Client: An arginine on a strand of my target lies in the middle of the site, facing an aspartate on my nanobody. The target is coenzyme PQQ synthesis protein D from unclassified Chloroflexota.

Target sequence: MQLSDTPRRAHSVVSRLLDGEAVLVHPAQGKVRVLNSVGARIWELVDGQRSIEEIARLIAQEYEVGLSQAEADALAFCLDLSGRGLLD

Starting nanobody: QVQLVESGGGLVRTGGSLRLSCAASGSIDSISDTKWYRQAPGLQREWIATIVGFFATDYASSVEGRFTGSRENEETVYLYLNNLEPEDTAVYYCEVSQWGSSKSYWGQGTQVTVSS

Consultant: The structures and binding effects here are computed, not measured, and may be mistaken. Numbering is sequential, not by an antibody scheme. That arginine is R33. The binder's CDR2 runs alongside it, making backbone hydrogen bonds with target V32, V34 and N36. Each design is built on and compared with the best so far, the reference.

Client: What about I31K+D33I in CDR1? Binder I31 has no stable contact, and D33 grazes target R84.

Consultant: A predicted loss, with no reliable placement on the target. Such sparse contacts don't explain it, and neither change can be singled out.

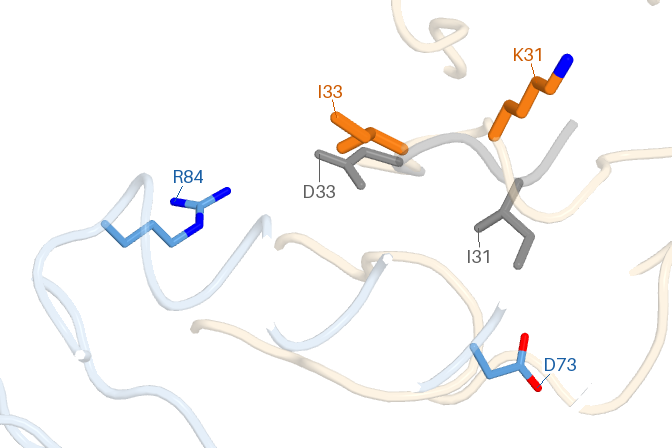
I31K+D33I overlaid on the reference pose near target D73 and R84, with old side chains gray, new ones orange and target residues blue. In every panel, a dashed line is a polar contact in that particular model; the text goes by what most predictions agree on, which may be fewer bonds.

Client: And F54P? The backbone of F54 hydrogen-bonds to target N36.

Consultant: That gives a predicted gain and becomes the reference. The bond remains, binder F55 now rests against N36, and binder S61 pairs backbones with target G30. Proline may hold CDR2 in a suitable turn.

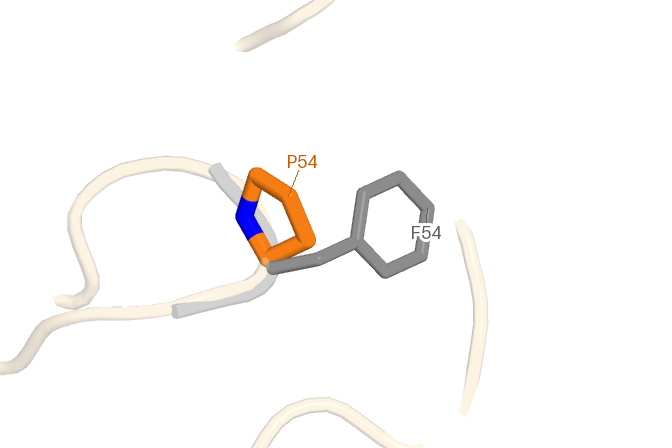
F54P, with no target residue near enough to show.

Client: P54N+D58E? P54 bonds to target N36, while D58 lies against target R33 and forms salt bridges with it and R84.

Consultant: The predicted loss is large, and no convincing complex forms. The charge is preserved, so a looser turn or the longer acid could be responsible.

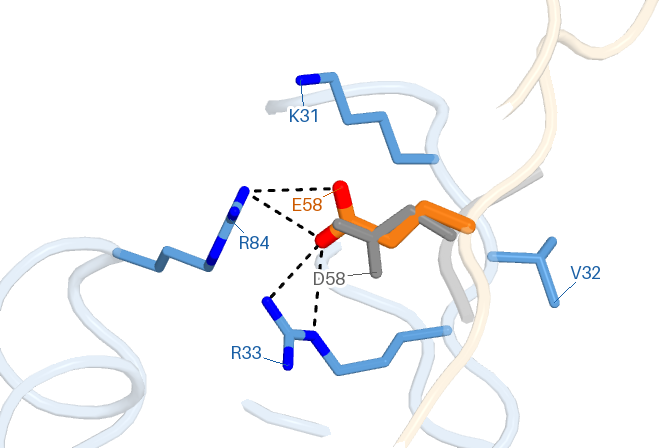
D58E beside target K31, V32, R33 and R84.

Client: V52Y? This CDR2 valine only brushes target R33, D80 and R84.

Consultant: A large predicted loss, without a dependable pose. There is probably too little room for a ring among those charged side chains.

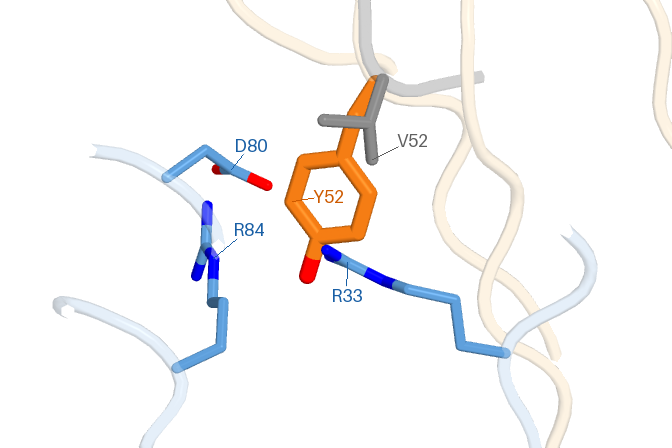
V52Y with target R33, D80 and R84.

Client: What does A56S do? The alanine sits against target R33.

Consultant: It brings a large predicted loss and leaves the placement uncertain. A hydroxyl may be costly to bury where a methyl fits snugly.

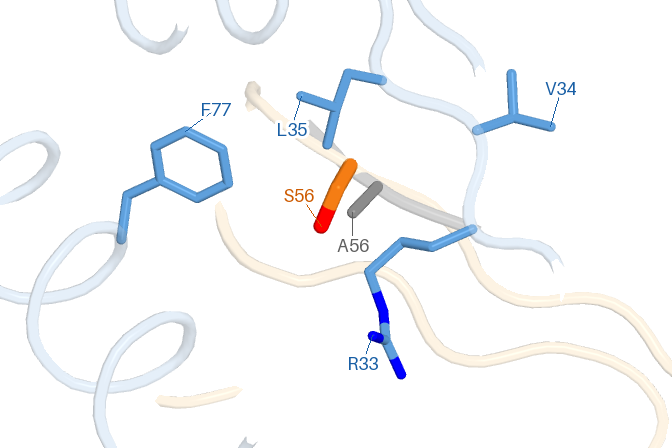
A56S among target R33, V34, L35 and F77.

Client: T57V+W99Y? T57 pairs backbones with target V34, and W99 in CDR3 has no consistent partner.

Consultant: A predicted gain, so both enter the reference. V57 keeps the pairing, and Y99 just reaches target L79. Valine's preference for strands may help, but either change could be responsible.

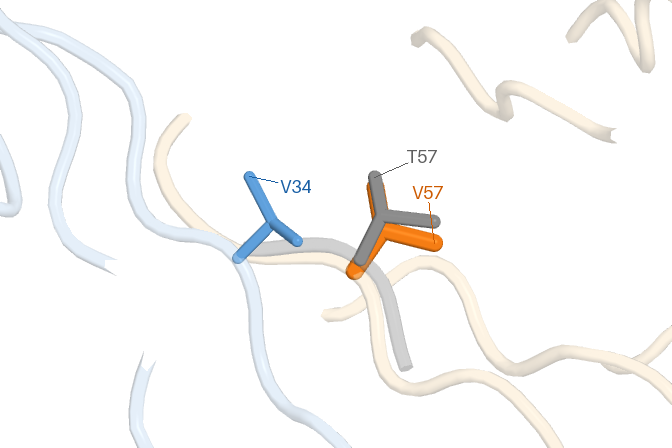
T57V next to target V34.

Client: T50R, where CDR2 lightly touches target R84?

Consultant: Here there is a large predicted loss, with no settled pose. A long, positive side chain would probably crowd and repel target R33 and R84.

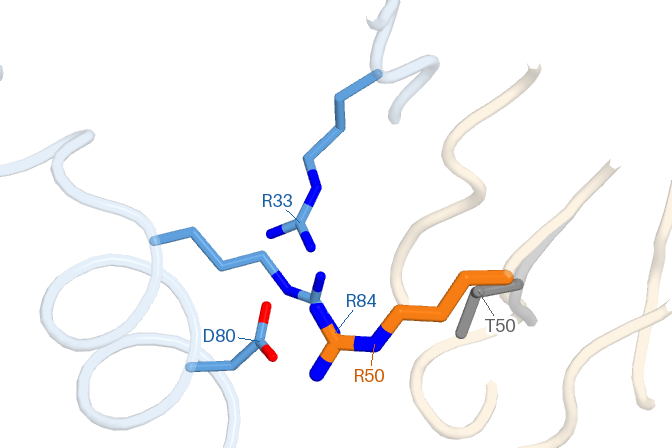
T50R overlaid on the reference pose near target R33, D80 and R84.

Client: D58E+Y99Q? In this reference, D58 leans on and salt-bridges target R33, and Y99 grazes target L79.

Consultant: The pair gives a predicted loss. E58 bridges both target R33 and R84, while Q99 makes no lasting contact. The extra bridge may not repay the lost packing, though the two changes aren't separated.

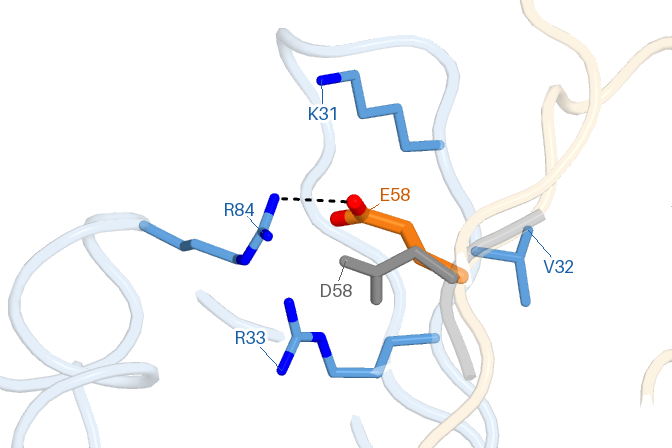
D58E with target K31, V32, R33 and R84.

Client: Y59S? This CDR2 tyrosine pairs backbones with target V32 and covers V34.

Consultant: A large loss is predicted, and the binder finds no clear position. Serine is presumably too small and polar to shield that valine.

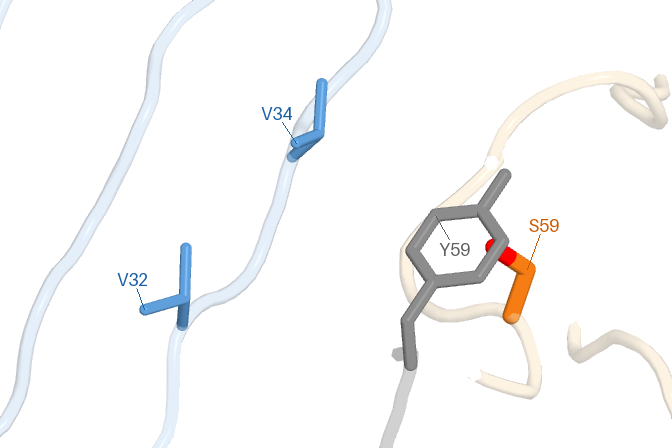
Y59S beside target V32 and V34.

Client: How about I31H? The isoleucine still has no regular contact.

Consultant: It yields a predicted gain and joins the reference. H31 hydrogen-bonds to target D73 and rests on A76, apparently giving CDR1 its own hold on that helix.

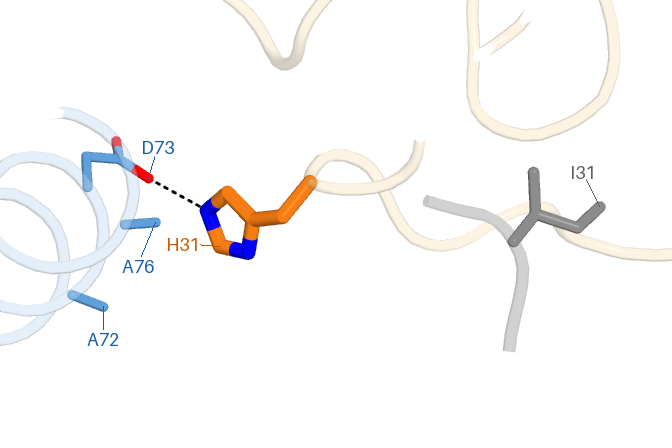
I31H near target A72, D73 and A76, with the earlier binder overlaid on the new pose.

Client: A56I+V57L? A56 touches target R33, and V57 pairs with target V34.

Consultant: A large predicted loss, with no trustworthy arrangement. Added bulk may push the paired strands apart, from either position.

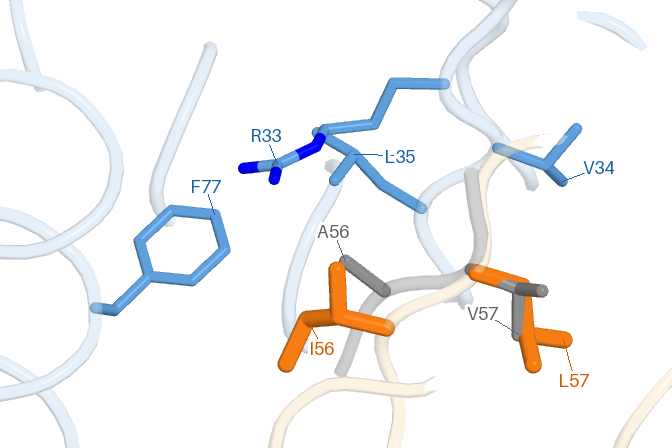
A56I+V57L overlaid on the reference pose by target R33, V34, L35 and F77.

Client: Y59V, at the tyrosine that bonds to target V32 and covers V34?

Consultant: That comes out as a predicted loss. The backbone bond survives and binder S61 gains a hydrogen bond to the backbone of target K31, but the packing against V34 goes. Together with Y59S, this suggests the ring itself matters.

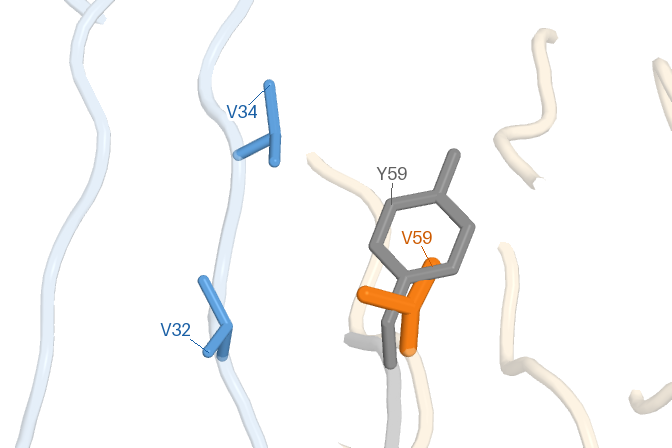
Y59V with target V32 and V34.

Client: P54G+A56S? Those positions meet target N36 and R33, respectively.

Consultant: The result is a large predicted loss and an unresolved pose. Serine alone already did that in an earlier reference, so glycine's share is unclear.

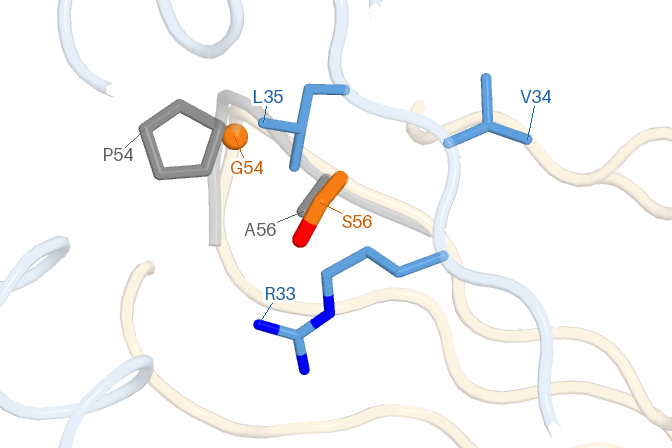
P54G+A56S near target R33, V34 and L35.

Client: And P54V+A56S, starting from those same contacts?

Consultant: A predicted loss, though a milder one. Both contacts persist, V54 adds packing against target D73, and binder V52 meets target D80. Valine may support the turn better than glycine does.

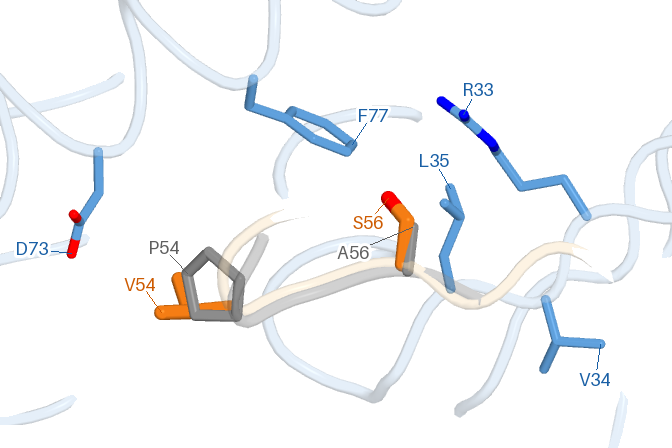
P54V+A56S with target R33, V34, L35, D73 and F77.

Client: F55M+Q98I? F55 pairs backbones with target N36 and nestles among N36, V38, G39, I42, D73 and F77. Q98 in CDR3 has no steady partner.

Consultant: This is a predicted gain, and the reference takes both. M55 keeps all those contacts, binder V52 presses on target D80, and I98 has no stable contact either. Flexible methionine may fit this largely hydrophobic pocket better, but an indirect effect of I98 remains possible.

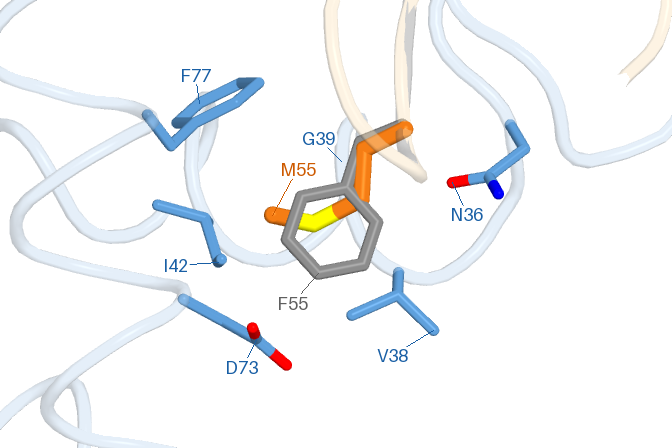
F55M among target N36, V38, G39, I42, D73 and F77.

Client: What of P54G alone, at the backbone bond to target N36?

Consultant: It causes a large predicted loss. That bond holds, but binder V52, M55 and Y99 lose their packing against target R33, N36 and A76, respectively. A more flexible turn seems to loosen the wider interface.

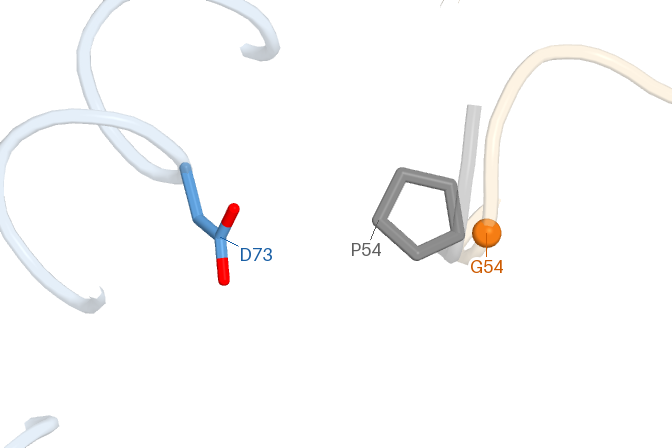
P54G near target D73.

Client: H31S+A56G? H31 bonds to target D73 and lies on A72 and A76, while A56 meets target R33.

Consultant: A large predicted loss. S31 lets go of the helix, and G56 only skims target V34 and L35. Binder M55 and Y99 also lose packing against target N36 and A76. Both smaller residues probably leave gaps, with unknown shares in the outcome.

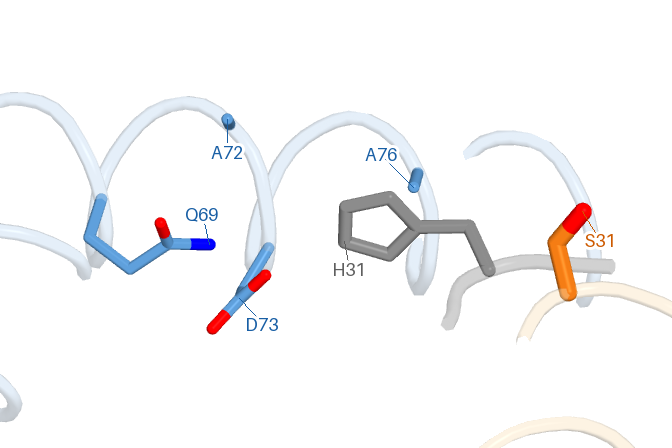
H31S with target Q69, A72, D73 and A76.

Client: P54F+D58H? P54 bonds to target N36, and D58 bridges target R33 and R84.

Consultant: The prediction is a large loss, with no credible pose. The design undoes the favored proline and removes the negative charge facing the arginines, and both may contribute.

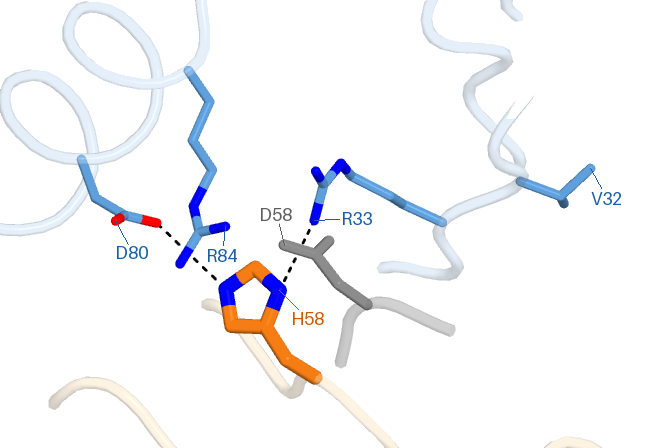
D58H beside target V32, R33, D80 and R84.

Client: M55D? The methionine pairs with target N36 and fills the pocket lined by V38, G39, I42, D73 and F77.

Consultant: A large predicted loss, and no well-defined complex. Aspartate would likely bury a charge among nonpolar groups, close to the target's own acidic D73.

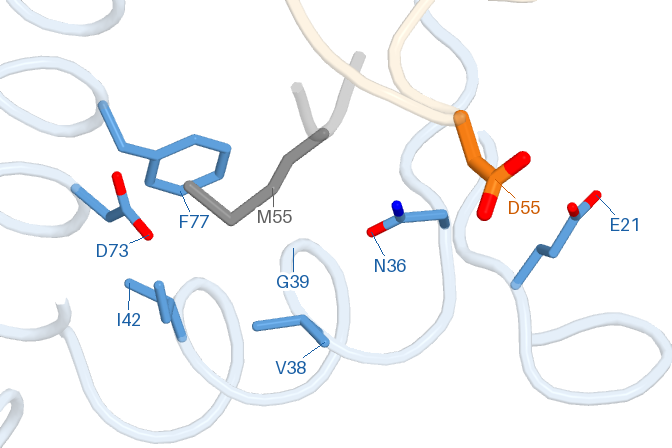
M55D overlaid on the reference pose among target E21, N36, V38, G39, I42, D73 and F77.

Client: Which design comes out best overall?

Consultant: The one carrying I31H+F54P+F55M+T57V+Q98I+W99Y. It shows a large predicted gain over the start and a confidently modelled interface.

Its sequence: QVQLVESGGGLVRTGGSLRLSCAASGSIDSHSDTKWYRQAPGLQREWIATIVGPMAVDYASSVEGRFTGSRENEETVYLYLNNLEPEDTAVYYCEVSIYGSSKSYWGQGTQVTVSS

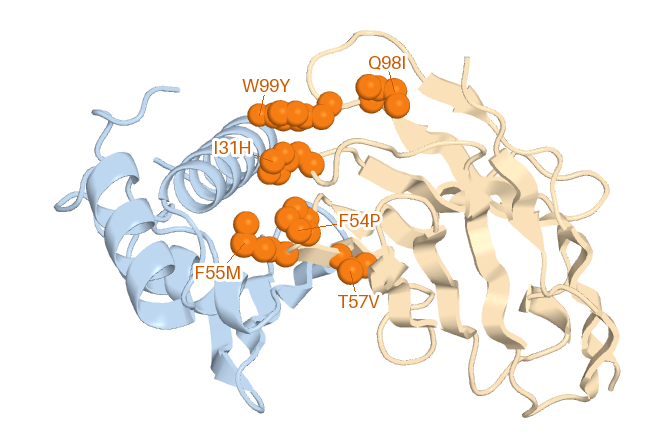
The whole final complex, with the target pale blue, the binder pale orange and side chains that differ from the start as orange spheres.

Client: So what does this target want from a binder?

Consultant: The predictions favor a CDR2 whose positions 55, 57 and 59 pair backbones with target N36, V34 and V32. Along that binder loop they prefer proline at 54 for the turn, a hydrophobic residue such as methionine at 55 for the pocket, and compact valine at 52 and alanine at 56 beside target R33. Valine is accepted at 57, aspartate at 58 faces the target's arginines, and tyrosine at 59 covers target V34. In CDR1, histidine at 31 adds a hydrogen bond to target D73.

They disfavor glycine at binder position 54, an acid at 55, serine at 56, a bulky ring at 52, arginine at 50 and small residues at 59. The preferences at 57, 58, 98 and 99, like that for methionine over phenylalanine at 55, are less certain because they rest on paired changes.